The target was the activator of Hsp90 ATPase homolog 1-like protein: MEIPNITRHLQVPVPPDQAYTKFVYEINEWWPKAYTWSGEKLLNFRIHPAVNGLCTETGPNEFRCDWGRVIYITEGESIAFLWQIGPDRTPEPDPDKASEVFLHFFKESDQKTRIDFGHRHFARHGQKGGWYREAMNNPEGWDFILDKFIQYCSA

The starting nanobody, numbered sequentially along its chain, was: QVKLEESGGGLVQAGRSLRLSCAASEHIDSRYVMGWFRQAPGKERESVAVISGSSGSTSYADSVKGRFTISRDNAKKTLYLQMNSLKPEDTAVYYCAALNVRLNFKFSWGQGTQVTVSS

The two are predicted to dock like this:
């Protein structure tokens, strides 16, 4: 079963260095809490911005779980990380079973950034990979999450 | 959490057709990716057919393309699998499944319905 990538093209009303900072360093401020294991009790949601840096959620009762790992980064321009959340919404520590999310930030004008977003390699998630791709491609999936990011950049 | 109940399984001669139904306990809307898995004895449960909640686009396992058709009736809260030109290798328990697109929900599964295709 061939599973197509997800691609999105966003525009945000900030310069590229600000768009990158808001996505990578300020993800805790805009990521929807309903899209975390901890929900409304979320304590922290972060990306460590270096190759092999962990993407981690912390919550109550010392809950800590990694949801990704940075595999490529060019500060201010691009980032790619393994998506280590399986289709059952559980952690997937095996990198061979993880999909991949990537972003590239391009200057469109002095106060506007175009962002190319992608999510690929859903087949690594196994028999549920195509289902997972359809879920993330749904308006309640990446469109919902990325709309929160756009709103954050626009505030 | 949506509850799912399959019906329409049974014993059928190769080359014939069956239609499976899946009743959902609530409206199946854009929040759900819906479809069918199957599991033959001693084998891994495999995806058969998927329908997108929002677009209605469909996807099929290569082994069933051109023979099986997934559809749904949102008003009746029912998902269907039309299985034509059945082969003995289609023999399996067929499971209706739903995946809510929010991270904090898991797959919902029906109890399964047996399909047996005789030569």
């Amino acid at each position: 079963m061939e599973i197509p990538n997800i691609t999105r093209h966003l525009q945000v009303p900030v310069p590229p260095d600000q768009a990158y900072t808001k996505f990578v360093y300020e993800i805790n401020e805009w990521w929807p809490k309903a899209y975390t294991w901890s929900g409304e009790k979320l304590l922290n949601f972060r990306i460590h911005p270096a190759v092999n840096g962990l993407c981690t959620e912390t919550g109550p009762n010392e809950f800590r779980c990694d949801w990704g790992r940075v595999i490529y980064i060019t500060e201010g321009e691009s980032i790619a990380f393994l998506w280590q959340i399986g289709p059952d919404r559980t952690p997937e520590p095996d990198p061979d079973k993880a999909s991949e999310v990537f972003l590239h930030f391009f200057k469109e004008s002095d106060q506007k950034t175009r962002i190319d977003f992608g999510h690929r390699h859903f087949a690594r998630h196994g028999q549920k990979g195509g289902w997972y791709r359809e879920a993330m491609n749904n308006p309640e999936g990446w469109d919902f999450i990325l709309d929160k990011f756009i709103q954050y950049c626009s505030a | 959490q949506v509850k799912l109940e399959e019906s329409g399984g049974g014993l059928v001669q190769a080359g014939r057709s069956l239609r499976l139904s899946c009743a959902a306990s609530e409206h199946i809307d854009s929040r759900y990716v819906m479809g069918w898995f199957r599991q033959a004895p001693g084998k891994e449960r495999e995806s058969v057919a998927v329908i997108s909640g929002s677009s209605g686009s469909t996807s099929y396992a290569d082994s069933v393309k051109g023979r099986f058709t997934i559809s749904r009736d949102n008003a009746k809260k029912t998902l269907y699998l039309q299985m034509n030109s059945l082969k003995p290798e289609d023999t399996a328990v067929y499971y209706c499944a739903a995946l809510n697109v929010r991270l904090n929900f898991k797959f919902s599964w029906g109890q399964g319905t047996q399909v047996t295709v005789s030569s």

All structures and binding outcomes here were computed, and none was measured.

## Asn100Ala

Consider first Asn100Ala, in the binder's CDR3, which left predicted binding about where it was. Asn100 had made a backbone hydrogen bond to the target's Arg89, whereas alanine held no lasting contact. Elsewhere, binder Phe105 settled against target Ala135, and binder Ser30 lost its bond to target Asn138. The asparagine seemed dispensable, but the starting design remained the baseline.

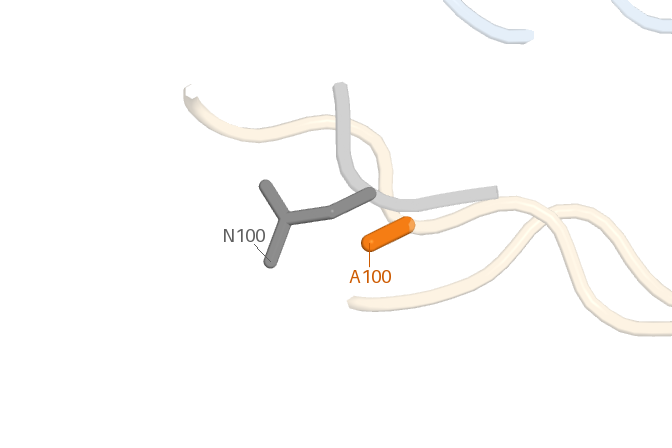
Asn100Ala, with the old side chain gray and the new one orange; target residues, blue in these close-ups, are too distant to appear here. These views use one predicted model apiece and draw its polar contacts as dashes; the discussion ignores those that don't recur across predictions.

## Ser54Gly

The predicted interaction between the target and the Ser54Gly mutant suffered. In CDR2, serine had only brushed the target's Asn138 and Pro139, and glycine brushed Asn138 alone. So small a difference hardly explained the loss, although glycine may have loosened the loop.

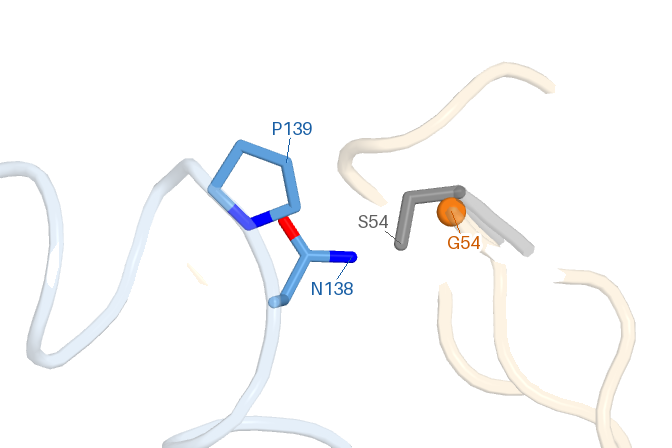
Ser54Gly beside target Asn138 and Pro139.

## Leu99Val/Asn100Tyr

The Leu99Val/Asn100Tyr mutant was predicted to engage the target about as strongly as the baseline did. In CDR3, Leu99 had rested on the target's Trp131 and Ala135; the shorter valine only grazed Trp131, and Tyr100 gave up the backbone bond to Arg89. New contacts, including a hydrogen bond from binder Ser57 to target Glu134, may have compensated. The pair was not kept.

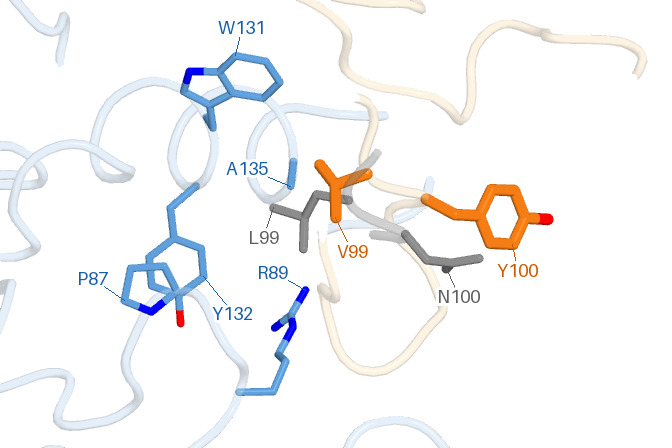
Leu99Val/Asn100Tyr with target Arg89, Trp131 and Ala135.

## Gly35Lys

With Gly35Lys, the modelled interaction lost a great deal of strength, and the binder could no longer be placed reliably. Gly35, in CDR1, had lain just within reach of the target's Trp131. A long, charged side chain probably found no room beside that ring, and nearby target Lys128 would have offered no welcome.

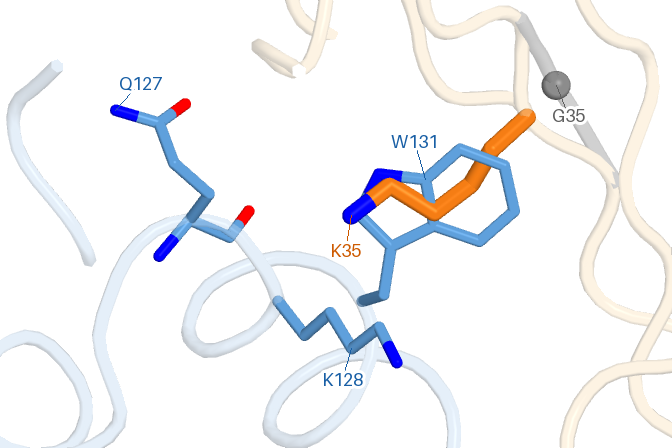
Gly35Lys laid onto the earlier pose, with target Gln127, Lys128 and Trp131.

## Arg31Glu

For Arg31Glu, the predicted consequence was a large loss, with no dependable binding pose. Arg31 in CDR1 had made only glancing contact with the target's Glu140, but charges act at a distance. Reversing this one plausibly turned attraction into repulsion.

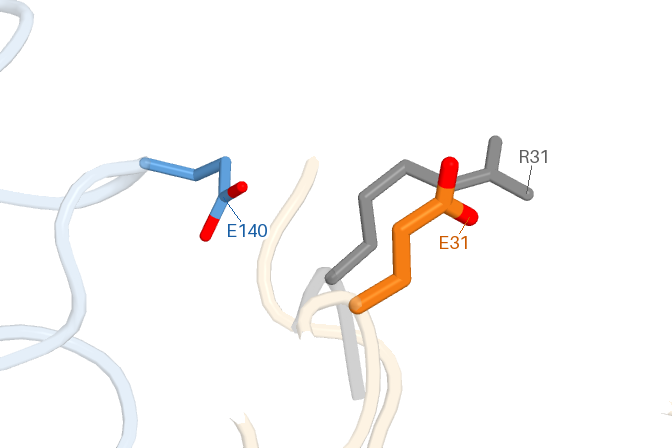
Arg31Glu near target Glu140.

## Phe107Tyr

Next came Phe107Tyr, in CDR3, which worsened predicted binding. Both rings lay against the target's Lys128 and Trp131, and the mutant even added contacts elsewhere, so the contacts did not account for the result. One possibility is that the hydroxyl was costly to bury in a site suited to a plain hydrophobic ring.

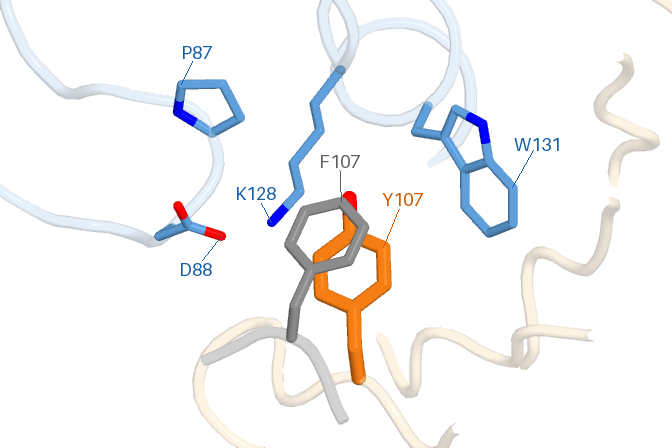
Phe107Tyr among target Pro87, Asp88, Lys128 and Trp131.

## Leu99Asp

The modelled interaction of the Leu99Asp mutant suffered badly, and no convincing complex emerged. Leucine had covered the target's Trp131 and Ala135, a nonpolar patch on a helix. An aspartate there would have had to shed water with little in return, which probably explains why it fared so much worse than the earlier valine-containing mutant.

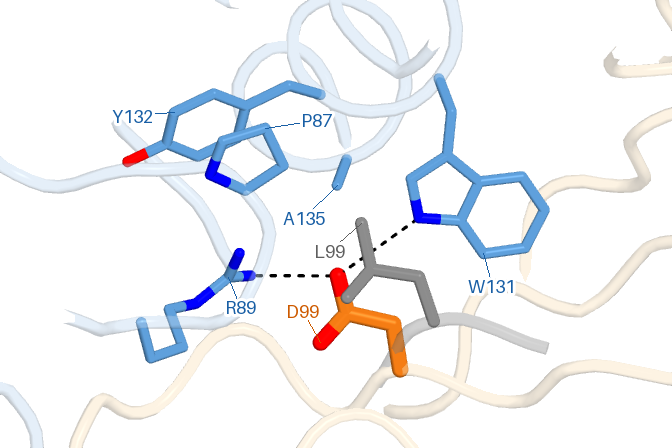
Leu99Asp with target Trp131, Tyr132 and Ala135.

## Asn104Arg/Phe107Tyr

The Asn104Arg/Phe107Tyr mutant was predicted to engage the target far less strongly than the baseline did, and its placement was uncertain. In CDR3, Asn104 had skimmed the target's Ala34, while Phe107 had sat on Lys128 and Trp131. Tyrosine alone had been less damaging, so the arginine apparently added to the harm, perhaps through its bulk or charge.

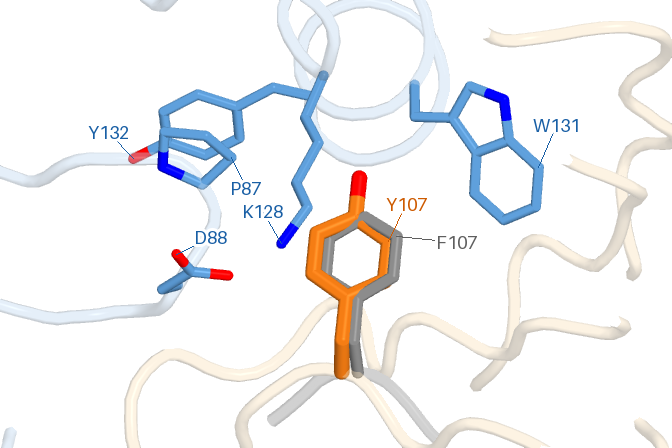
The Phe107Tyr change of this mutant, with target Pro87, Lys128 and Trp131.

## Asn100Gly/Leu103Gln

With Asn100Gly/Leu103Gln, the predicted interaction gained strength over the baseline. Leu103 had leaned on the target's Tyr35 and Arg89; glutamine kept the Tyr35 contact and made a backbone hydrogen bond to Arg89. Gly100 gave up its own position's bond to Arg89 and just reached Ala135. A more pliable CDR3 with a polar residue beside the arginine may have fitted better, though neither change was tested alone. This mutant became the baseline.

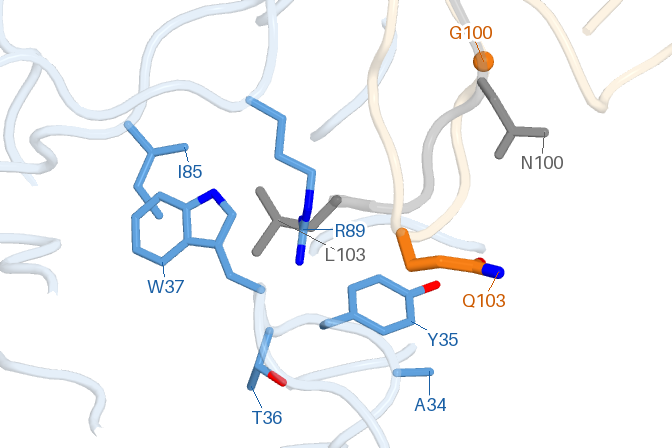
Asn100Gly/Leu103Gln with target Ala34, Tyr35 and Arg89.

## Phe107Met

The computed consequence of Phe107Met was a large loss. Methionine still touched the target's Trp131 but let go of Lys128. Other binder contacts went too: Phe37 with Lys128, Leu99 with Ala135, and Gln103 with Tyr35. A flexible chain apparently could not brace this region as the flat ring had.

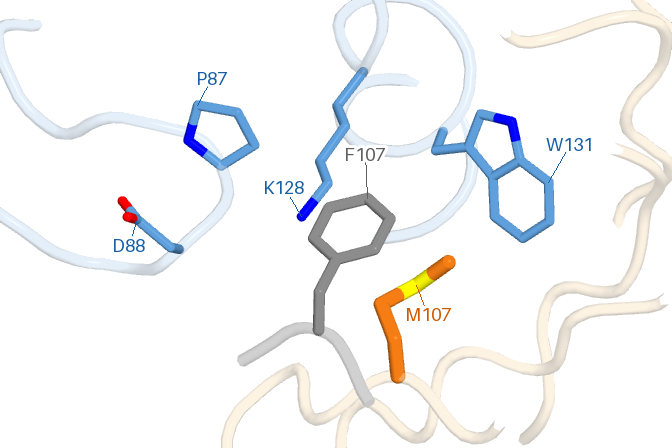
Phe107Met among target Pro87, Asp88, Lys128 and Trp131.

## Gln103Asp

Then came Gln103Asp, which sharply worsened predicted binding. Aspartate kept neither glutamine's contact with the target's Tyr35 nor its backbone bond to Arg89. The pose shifted, and the binder also lost contacts with target Lys128 and Asn138. An acid might have seemed a natural partner for Arg89, but this one was perhaps too short, or too costly to desolvate.

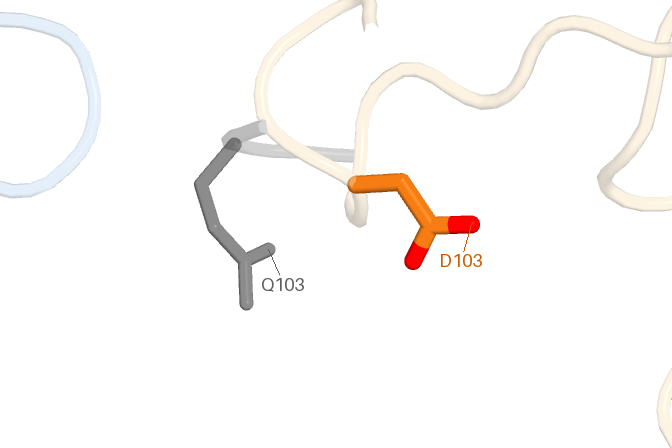
Gln103Asp, with the old binder laid onto the new pose and no target residue close enough to draw.

## Ser54Val

The predicted interaction between the target and the Ser54Val mutant suffered. Valine pressed against the target's Asn138 and Pro139, which serine had only brushed, but binder Gln103 lost its hold on Tyr35 and Arg89. Closer local packing seemed to come at the expense of CDR3. With glycine also having failed, the position appeared to prefer a small polar side chain.

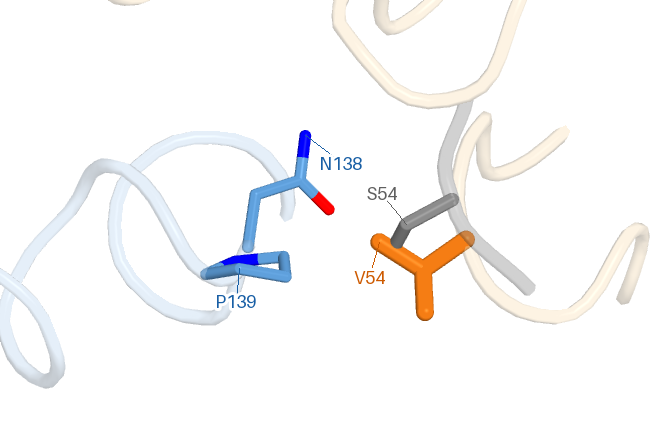
Ser54Val beside target Asn138 and Pro139.

## Leu99Ile

The Leu99Ile mutant was predicted to engage the target less strongly than the baseline did. Isoleucine retained the target's Trp131 but not Ala135, while binder Val101 left Asn138 and Gln103 left Tyr35 and Arg89. The earlier valine mutant had lost Ala135 without penalty, albeit with different CDR3 neighbours, so the wider disturbance of the loop was the likelier cause.

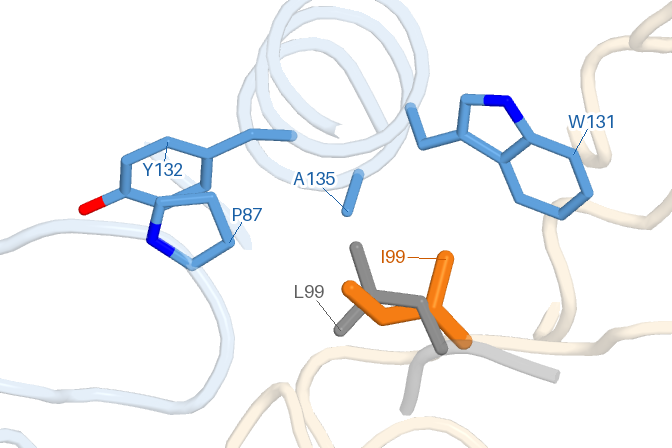
Leu99Ile with target Pro87, Trp131, Tyr132 and Ala135.

## Val50Tyr

With Val50Tyr, in CDR2, the modelled interaction gained strength. Valine had reached only the target's Trp131, whereas tyrosine spread across Gly130, Trp131 and Glu134. A glycine leaves a helix surface open, which probably suited the broad ring. Binder Ser52 and Ser54 also formed hydrogen bonds to target Glu134 and Asn138, respectively. These gains apparently outweighed contacts lost by binder Ser30, Val101 and Gln103, and Tyr50 was carried forward.

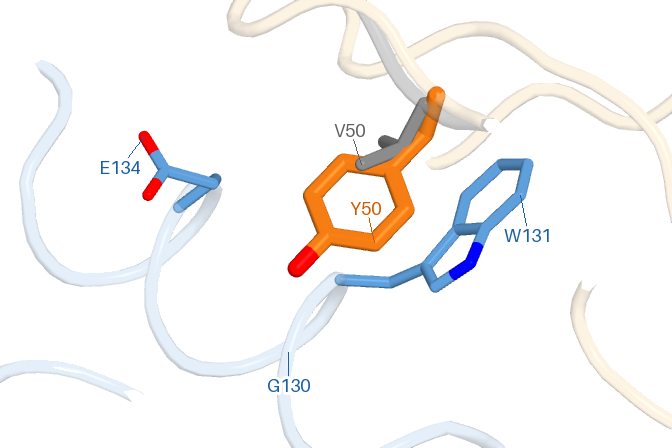
Val50Tyr against target Gly130, Trp131 and Glu134.

## Phe105Gly

For Phe105Gly, in CDR3, the predicted consequence was a gain. Phenylalanine had by then been touching the target's Arg89, Tyr132, Ala135 and Met136, and glycine exchanged all that for a backbone hydrogen bond to Arg89. Binder Gly100 and Arg102 also made backbone bonds to Arg89, and Val101 returned to Asn138. The ring, for all its contacts, may have kept the loop from closing around the arginine. Gly105 joined the baseline.

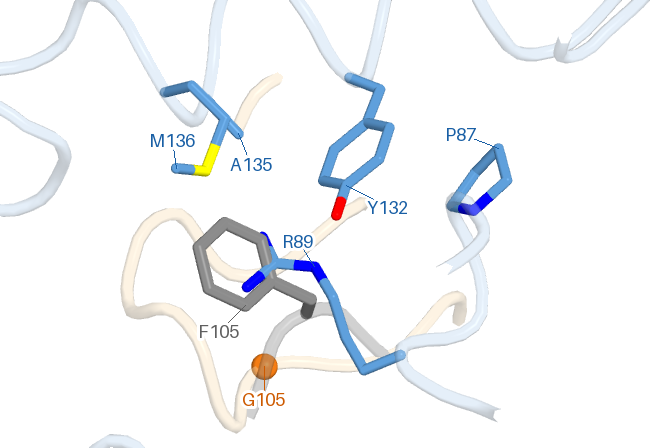
Phe105Gly with target Arg89, Tyr132, Ala135 and Met136.

## Tyr50Leu/Ser52Arg

Consider now Tyr50Leu/Ser52Arg, in CDR2, which greatly worsened predicted binding. Leucine touched only the target's Trp131, giving up tyrosine's reach to Gly130 and Glu134. Arg52 kept serine's contact with Glu134 and added a salt bridge, but came close to the like charge of target Arg133. Binder Gln103 also lost a hydrogen bond to Arg89. The blame could not be divided between the changes, but the salt bridge did not rescue the pair.

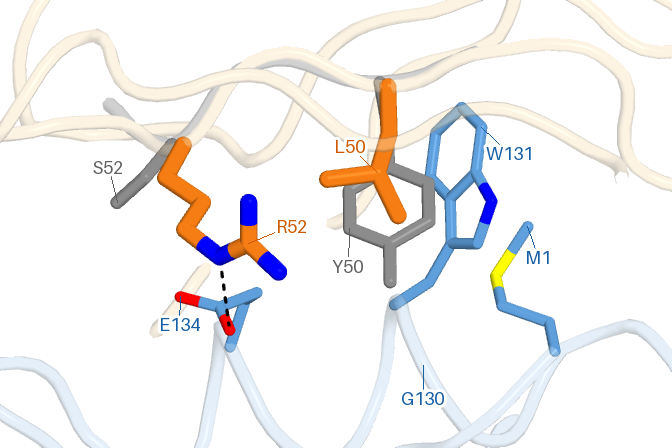
Tyr50Leu/Ser52Arg with target Gly130, Trp131 and Glu134.

## Phe107Leu

The predicted interaction between the target and the Phe107Leu mutant suffered. Phenylalanine had spanned the target's Pro87, Lys128 and Trp131, and leucine reached only Lys128. A new hydrogen bond from binder Asn104 to the backbone of target Ala34 did not make up the difference. As with methionine, hydrophobicity without the ring's shape seemed insufficient.

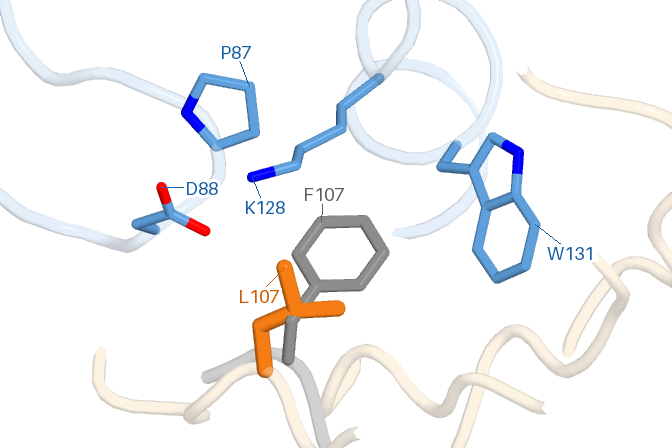
Phe107Leu among target Pro87, Asp88, Lys128 and Trp131.

## The final design and the target's preferences

The best design carried Val50Tyr/Asn100Gly/Leu103Gln/Phe105Gly and was predicted to bind far better than the start, with a confidently modelled interface.

Its sequence was: QVKLEESGGGLVQAGRSLRLSCAASEHIDSRYVMGWFRQAPGKERESVAYISGSSGSTSYADSVKGRFTISRDNAKKTLYLQMNSLKPEDTAVYYCAALGVRQNGKFSWGQGTQVTVSS

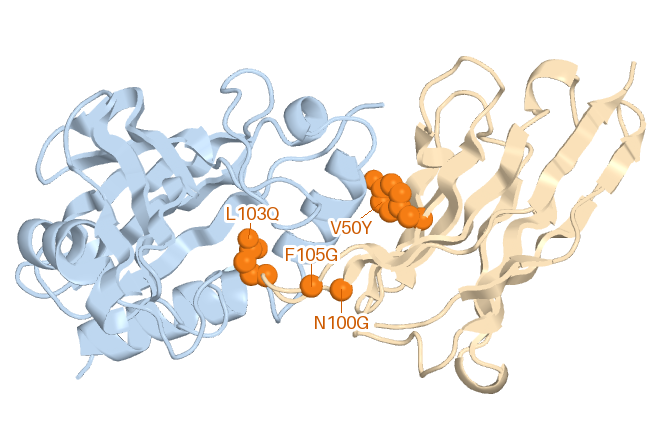
The final complex, with the target pale blue, the binder pale orange and the changed side chains as orange spheres.

The predictions favored a largely hydrophobic cradle around the target's helical Trp131, formed by binder Val33, Phe37, Tyr50, Ala97, Leu99 and Phe107, with Ser47 supplying a hydrogen bond and Trp109 covering target Lys128. Among the positions varied, 107 did best with phenylalanine, 99 with leucine, and 50 with a tyrosine broad enough to reach target Gly130 and Glu134.

At the target's Arg89, the models favored a flexible CDR3 offering its backbone, through Gly100, Arg102, Gln103 and Gly105. Neutral, polar Gln103 also touched target Tyr35 and Met136. Along the edge, the favored binder residues were small serines at 52 and 54, facing target Glu134 and Asn138, and Arg31 near target Glu140.

The predictions argued against lysine in place of the binder's Gly35, acids at 31, 99 or 103, and a phenylalanine at 105. Arginine at 52 or 104 was also suspect, though each was tried only alongside another change. Extra contacts at a single position were a poor guide to predicted binding unless the binder also kept its fit around both Trp131 and Arg89.